# Mutational analysis of a nanobody designed against SecB

The target is the preprotein translocase subunit SecB from Eubacteriales.

Target sequence: MNINEIVKFPNQLIHVETTHVKSEKSGKLKHNEFNIEAHVEGEILDKNNGKSIITIKVSNDEYYIEITKAGEFKFEQQIEDEKEAKLFLEVQGVRILWSYVREDIYSISAKMLPHPIMIPTIDVLQTIKKAQ

Starting nanobody, numbered sequentially along the chain: QVQLVESGGGLVQAGGSLRLSCTASGRTVSNYIVAWFRQAPGKERDRVSAISYDGSRTWYHDSVKGRFTISRDNAKNTVYLQMNSLKPEDTAVYYCAAGIINSRSNENFYPYWGQGTQVTVSS

The two are predicted to dock like this:
Amino acid sequence: MNINEIVKFPNQLIHVETTHVKSEKSGKLKHNEFNIEAHVEGEILDKNNGKSIITIKVSNDEYYIEITKAGEFKFEQQIEDEKEAKLFLEVQGVRILWSYVREDIYSISAKMLPHPIMIPTIDVLQTIKKAQ
Amino acid sequence: QVQLVESGGGLVQAGGSLRLSCTASGRTVSNYIVAWFRQAPGKERDRVSAISYDGSRTWYHDSVKGRFTISRDNAKNTVYLQMNSLKPEDTAVYYCAAGIINSRSNENFYPYWGQGTQVTVSS
Repeated sequence: MNINEIVKFPNQLIHVETTHVKSEKSGKLKHNEFNIEAHVEGEILDKNNGKSIITIKVSNDEYYIEITKAGEFKFEQQIEDEKEAKLFLEVQGVRILWSYVREDIYSISAKMLPHPIMIPTIDVLQTIKKAQ
Repeated sequence: QVQLVESGGGLVQAGGSLRLSCTASGRTVSNYIVAWFRQAPGKERDRVSAISYDGSRTWYHDSVKGRFTISRDNAKNTVYLQMNSLKPEDTAVYYCAAGIINSRSNENFYPYWGQGTQVTVSS
């Protein structure tokens, strides 16, 4: 397949930056489950650019790994409604950047724990469904 | 499934205080971020405050910073919102919501919601 034969999304992730990496382990390592929590935020940069910011933390009582990624998106259409654009950026932060952080967590956990951690892939549409 | 029930709403004079509680049943809330939202008549629902699953981080809307305090007691499966120095502008239905993704702008990231409790602040 030639790269020119794919269909591109109209709002493209054009830059990714890791702004925070923090991890620590302490005490005895057990065969325990971990908690996941995420924090997402959208920021308007100008009329055609926005930033998605996602922080994911995995932790239990023996360790944590916390990663923040910032992704810059170029919008094909000028942003008309800032609130709507921020909501879009938050969804894109989860949809796209989750996988970037997922790789970071796998790589870091492989170095610090007996077994690497693979956080689940996310179904964004089911996750954001209103009132179940 | 997590079932959430709010309590502690009511009528209060401006300058007064109320403490809202959000108690979970079914699955424990100790694995979730909990957020308080509010909706005034004719307005969109906005996030007022949120707290991480272990209480180590909190978030506040600028309009309530210094007046409201969110806390949790995971042993009681309960999250609290202490509301001090109440203003008529704080009049709204207050909802608690839970999830693993804390979103400032998109309430749809919270799969679990309470039914809401009314807070009315008179002058």

All structures and binding outcomes here are computed predictions rather than measurements.

## 1. S to W at position 103

Put simply, S to W at position 103 is predicted to make this binder stick far less tightly than the parent sequence, meaning the best design so far. In CDR3, S103 hydrogen-bonds to target E90, whereas the mutant has no reliable pose. The bulky indole probably cannot fit where the small hydroxyl sits. The parent sequence is kept.

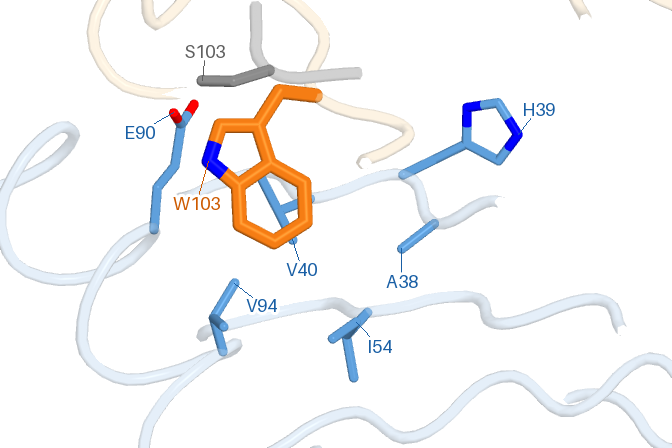
S to W at position 103, overlaid on the parent pose near target V40 and E90, with the old side chain gray, the new one orange and target residues blue. These views use one predicted model apiece and draw its polar contacts as dashes; the text goes by what most predictions agree on, which may be fewer bonds.

## 2. I to H at position 33 and R to H at position 104

For this binder, I to H at position 33 with R to H at position 104 is predicted to hinder binding severely. I33 in CDR1 lies against target E37, while R104 in CDR3 only grazes target V40 and E90. The mutant cannot be placed with confidence, and the two effects cannot be separated. Neither mutation is kept.

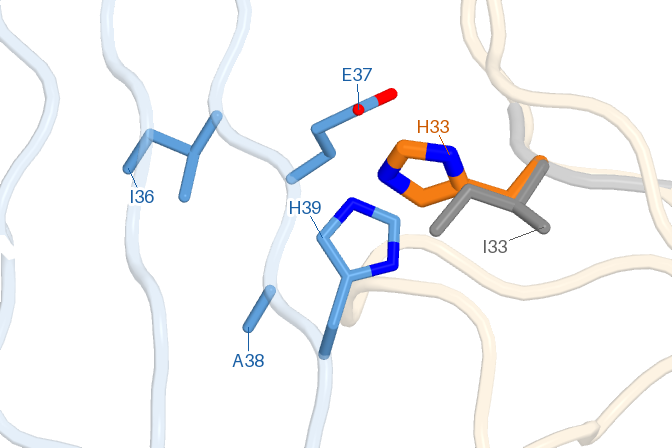
I to H at position 33, overlaid on the parent pose beside target E37 and A38.

## 3. F to Y at position 109

The predicted call for F to Y at position 109 is essentially unchanged binding. F109 in CDR3 contacts target V40, E90, V91, V94 and I128, a mostly hydrophobic patch. Y109 rests against target V124 and I128 and hydrogen-bonds to the E90 backbone, while binder R104 gains a backbone bond to target V40. The new polar contacts may offset the lost valine packing. F109 stays.

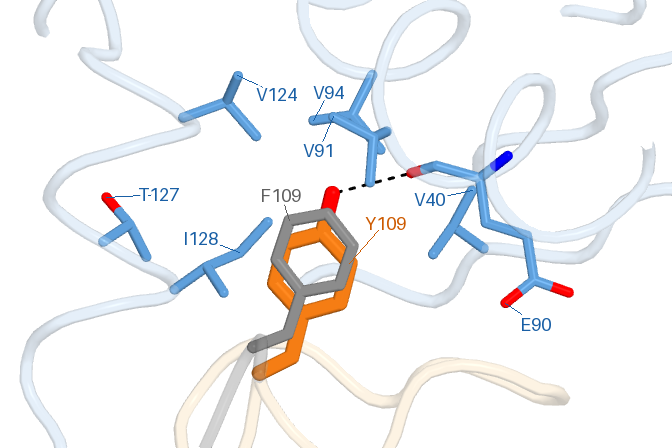
F to Y at position 109, among target E90, V94, V124 and I128.

## 4. I to A at position 101

With I to A at position 101, the binder is expected to hold the target much less tightly. I101 in CDR3 nestles against target A38, V40 and V94, bridging a strand and a helix. The mutant has no dependable pose, plausibly because a methyl group leaves this hydrophobic space unfilled. The mutation is discarded.

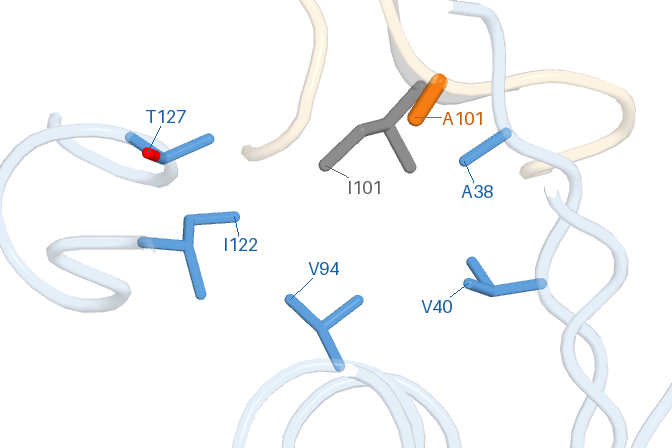
I to A at position 101, overlaid on the parent pose near target A38, V40 and V94.

## 5. R to P at position 104

For this binder, R to P at position 104 is predicted to help binding. R104 makes only glancing contact with target V40 and E90, whereas P104 sits against target H39. Binder F109 loses its contact with target E90. Proline may stiffen CDR3 in its bound shape while replacing a flexible side chain that contributes little. This mutant becomes the parent sequence.

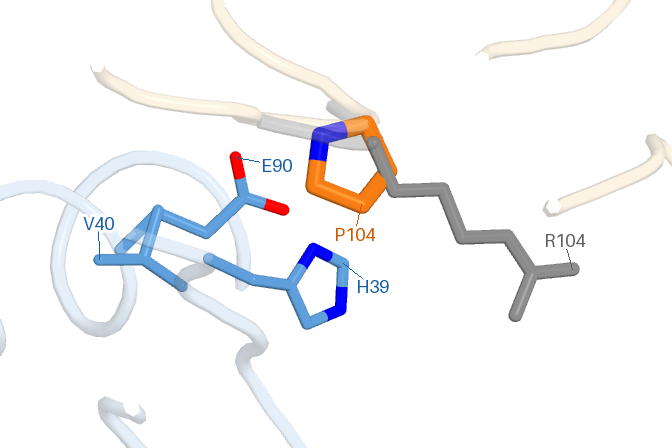
R to P at position 104, beside target H39, V40 and E90.

## 6. I to K at position 33

The prediction for I to K at position 33 is sharply reduced binding. I33 touches target E37, so lysine might seem to offer a salt bridge, yet no credible pose emerges. The site appears to need compact packing more than a complementary charge. I33 is retained.

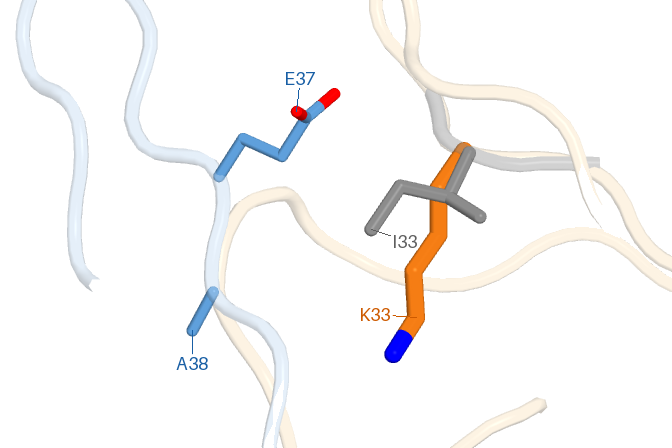
I to K at position 33, overlaid on the parent pose beside target E37 and A38.

## 7. I to Q at position 101

In short, I to Q at position 101 is predicted to loosen the binder's grip greatly. I101 contacts target V40 and V94 in the parent sequence, and the mutant's placement is uncertain. Glutamine has similar bulk but brings a polar amide to a nonpolar surface. Together with the alanine result, this suggests that both size and hydrophobicity matter. I101 stays.

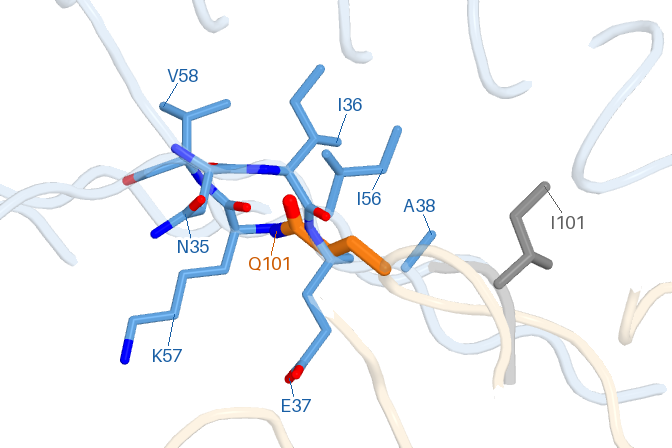
Q replacing I at position 101, overlaid on the parent pose with target I36, E37 and A38.

## 8. N to I at position 106

N to I at position 106 is expected to help this binder's affinity. N106 in CDR3 contacts target L87 and makes a hydrogen bond involving backbone with target E90. I106 gives up that bond and lies against L87, E90 and V91, a helix face that probably favors an aliphatic side chain. Elsewhere, binder N31 gains contact with target N35, and binder F109 loses target V91 and I128. The mutation is carried forward.

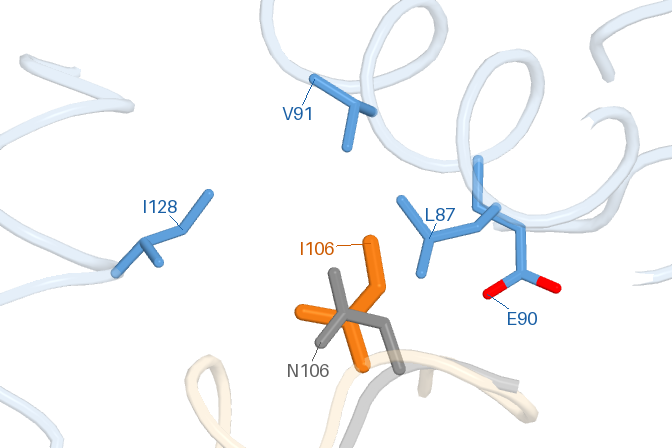
N to I at position 106, near target L87, E90, V91 and I128.

## 9. F to H at position 109 and Y to R at position 110

For F to H at position 109 with Y to R at position 110, the computed call is greatly reduced binding. F109 now contacts target V94 and T127, while its CDR3 neighbor Y110 has no consistent target contact. The mutant yields no trustworthy pose. A more polar ring at 109 is a plausible cause, but this pair does not isolate it. Both mutations are dropped.

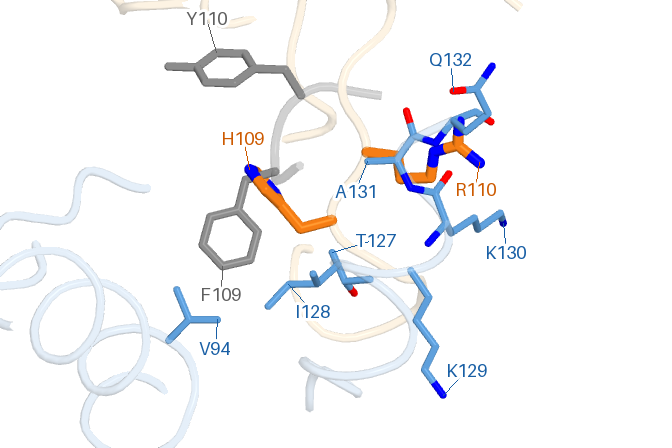
F to H at position 109 and Y to R at position 110, overlaid on the parent pose near target V94, T127 and A131.

## 10. N to H at position 102

Put simply, N to H at position 102 is predicted to make the binder stick far less tightly. N102 in CDR3 pairs its backbone with target A38 and V40, and both touches and hydrogen-bonds to target H39. H102 keeps the pairing and packing but loses the bond to H39. Binder R57 replaces W59 against H39, binder I101 regains target A38, and the salt bridge from framework E44 to target K83 disappears. The larger ring may shift the whole binder. N102 is kept.

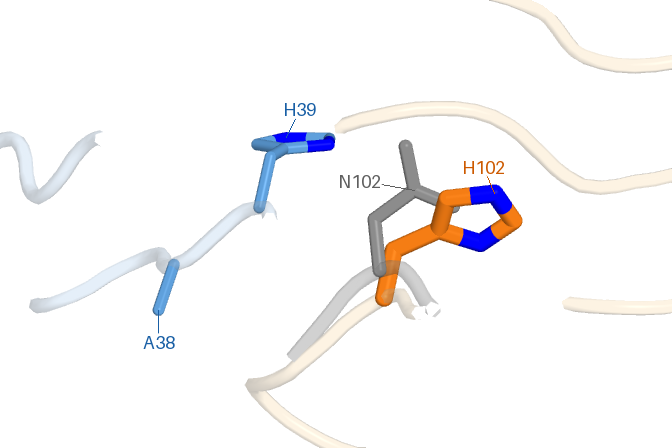
N to H at position 102, beside target A38 and H39.

## 11. S to Y at position 52 and N to P at position 108

For this binder, S to Y at position 52 with N to P at position 108 is predicted to impair binding heavily. S52 in CDR2 just brushes target E37. N108 in CDR3 contacts target I128 and A131 and hydrogen-bonds to the I128 backbone. The mutant has no reliable pose, which could reflect crowding by tyrosine, loop strain from proline, or both. The parent sequence stands.

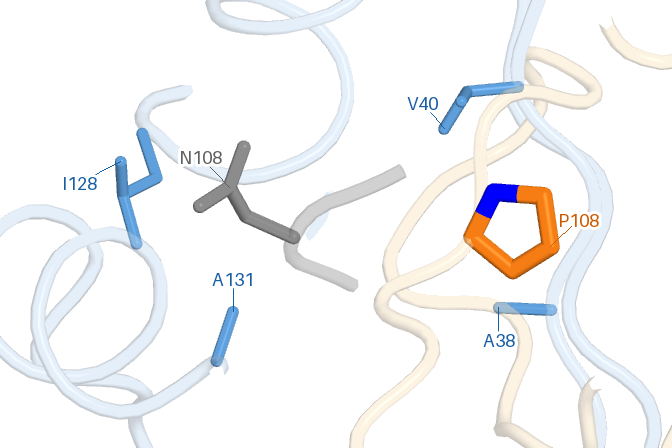
N to P at position 108, overlaid on the parent pose near target I128 and A131.

## 12. I to V at position 33 and N to G at position 108

The predicted call for I to V at position 33 with N to G at position 108 is enhanced binding. V33 keeps the isoleucine's contact with target E37 but loses H39. G108 gives up the asparagine's hydrogen bond and merely skims target T127, I128 and A131. Meanwhile, binder I106 trades target E90 for I128, and binder F109 trades target T127 for V124 and I128. Glycine may let these hydrophobic neighbors settle against the helix, although neither mutation can be credited alone. Both enter the parent sequence.

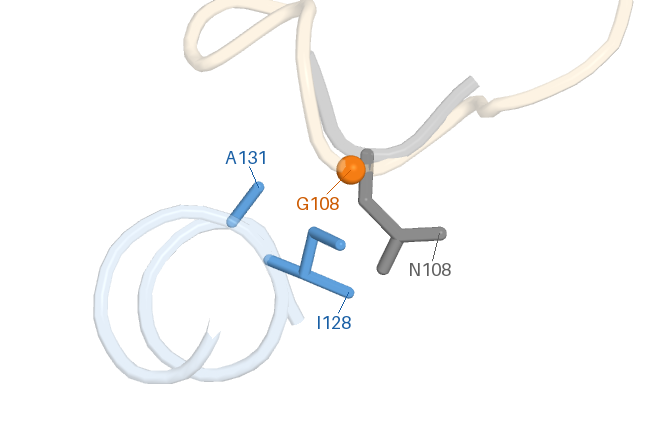
N to G at position 108, beside target I128 and A131.

## 13. V to F at position 33 and S to N at position 52

With V to F at position 33 and S to N at position 52, the binder is expected to stick much less tightly. F33 adds target A38 to the valine's E37 contact, while N52 loses the serine's faint contact with E37. Binder Y53 loses its backbone hydrogen bond with E37, though binder N102 gains one with target H39. Added bulk at either position may push CDR2 off the target strand. Neither mutation is retained.

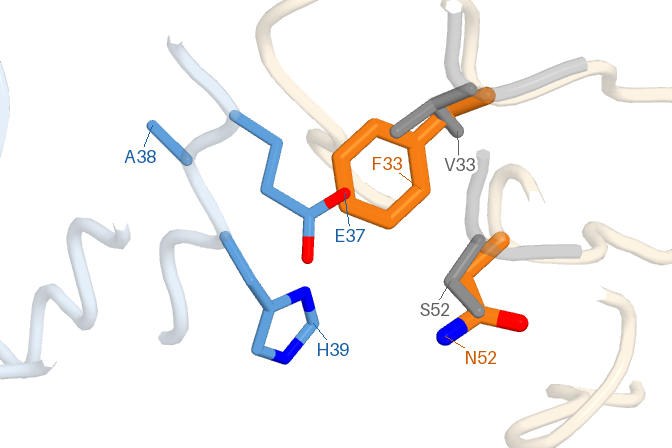
V to F at position 33 and S to N at position 52, near target E37, A38 and H39.

## 14. V to R at position 33

For this binder, V to R at position 33 is predicted to hinder binding strongly. V33 rests on target E37, and the mutant cannot be confidently positioned. As with lysine, a long basic side chain seems not to fit despite the nearby acid. V33 stays.

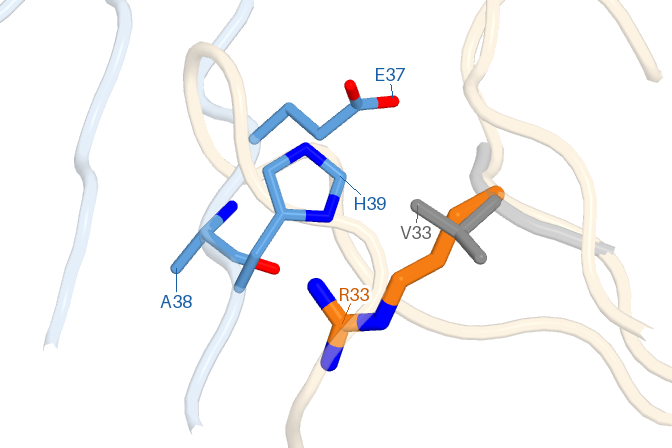
V to R at position 33, overlaid on the parent pose beside target E37, A38 and H39.

## 15. F to H at position 109

The prediction for F to H at position 109, now on its own, is a large loss of binding. F109 contacts target V94, V124 and I128, and the mutant has no dependable pose. Since tyrosine is tolerated in an earlier background, this patch probably requires a large, mostly nonpolar ring, which imidazole does not supply. The mutation is discarded.

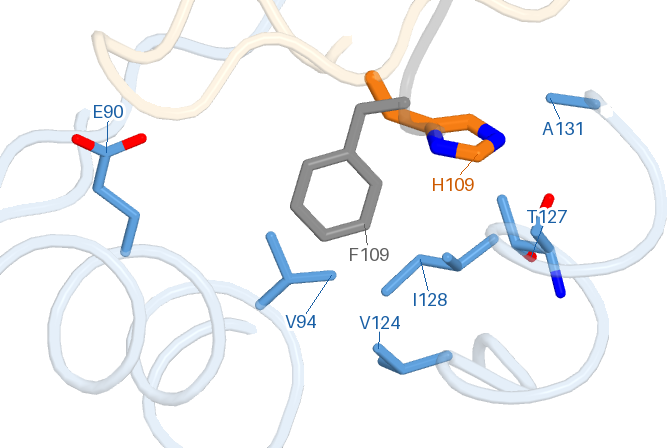
F to H at position 109, overlaid on the parent pose among target V94, V124 and I128.

## 16. I to T at position 106

In short, I to T at position 106 is predicted to make the binder stick less tightly. I106 contacts target L87, V91 and I128. T106 keeps only L87 of these and adds hydrogen bonds with target E90, while binder F109 picks up V91 and binder S105 loses L87. As with asparagine, polar bonding seems to be worth less here than hydrophobic coverage. I106 is kept.

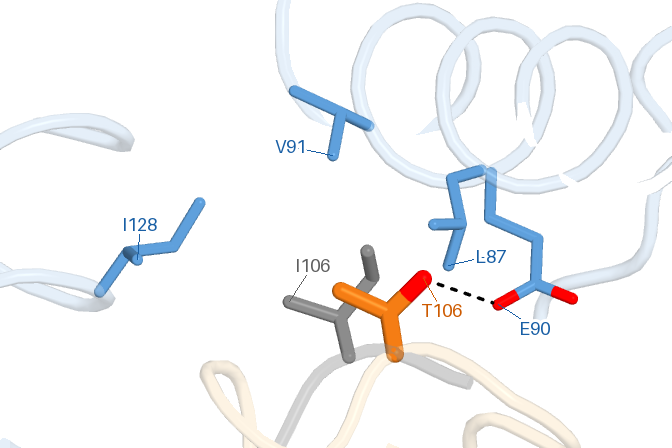
I to T at position 106, near target L87, E90, V91 and I128.

## 17. Y to I at position 53

Y to I at position 53 is expected to help this binder's affinity. Y53 in CDR2 touches target E37, makes a backbone hydrogen bond with it and also bonds to target S59. I53 keeps both E37 contacts, loses S59 and adds packing against target N35. Binder D54 gains a salt bridge to target K57, while binder V33 loses E37. The smaller side chain may let CDR2 seat better on the sheet. This mutant becomes the parent sequence.

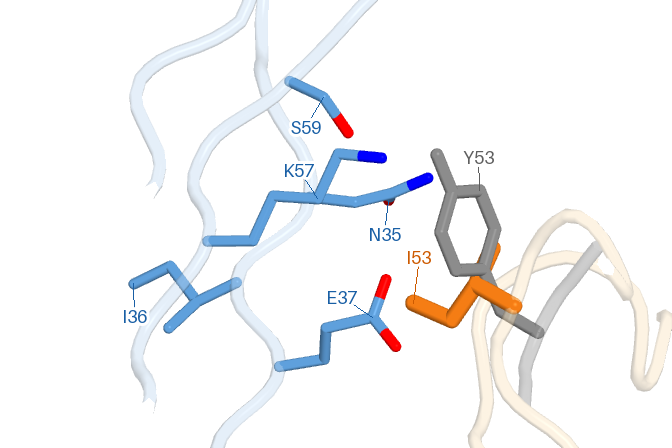
Y to I at position 53, near target N35, E37, K57 and S59.

## 18. S to N at position 103 and Y to V at position 110

For S to N at position 103 with Y to V at position 110, the computed call is much weaker binding. S103 hydrogen-bonds to target E90, whereas Y110 has only marginal contact with target A131. No credible pose results. Crowding at 103 would agree with the tryptophan result, but position 110 may also contribute. Both mutations are dropped.

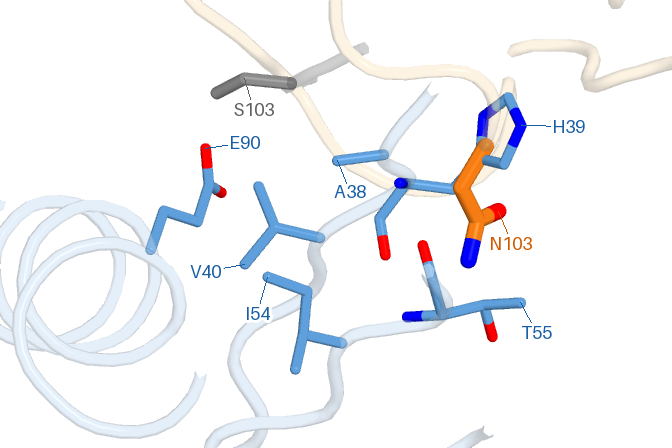
S to N at position 103, overlaid on the parent pose near target V40 and E90.

## Resulting design and interface preferences

The best design is mutant 17, which carries V33, I53, P104, I106 and G108. Its modelled interface is confident, and its predicted binding is far better than that of the starting nanobody.

Final sequence: QVQLVESGGGLVQAGGSLRLSCTASGRTVSNYVVAWFRQAPGKERDRVSAISIDGSRTWYHDSVKGRFTISRDNAKNTVYLQMNSLKPEDTAVYYCAAGIINSPSIEGFYPYWGQGTQVTVSS

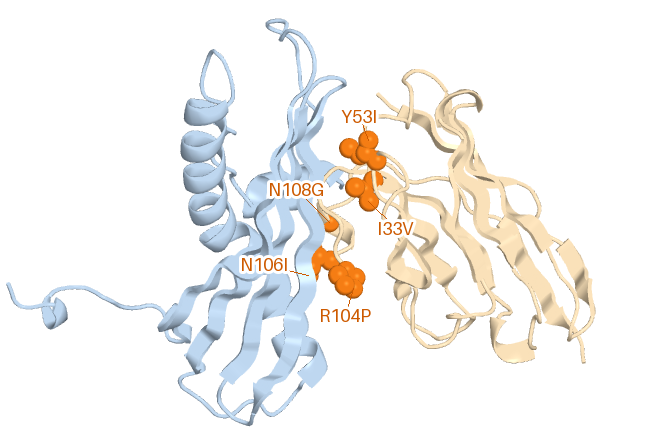
The final complex, with the target pale blue, the binder pale orange and side chains that differ from the start as orange spheres.

The predictions favor a CDR3 that pairs with the target strand and covers the adjacent helices. Binder I100 and N102 supply the backbone pairing at target A38 and V40, with the asparagine also bonding to H39. Hydrophobic side chains at binder positions 101, 106 and 109 cover target L87, V91, V94, V124 and I128, with isoleucine preferred at the first two and phenylalanine or tyrosine at the last. Small hydroxyl residues at 103 and 105 engage target E90, and proline suits position 104.

Around this core, the models favor compact aliphatic residues at binder positions 33 and 53, with glycine at 108 supported only alongside V33. Salt bridges from binder E44, D54 and R57 reach target K83, K57 and E66, respectively, though none is tested by mutation. The predictions argue against long basic residues at 33, added bulk at 102 or 103, alanine at 101, and polar replacements that give up hydrophobic packing at 101, 106 or 109.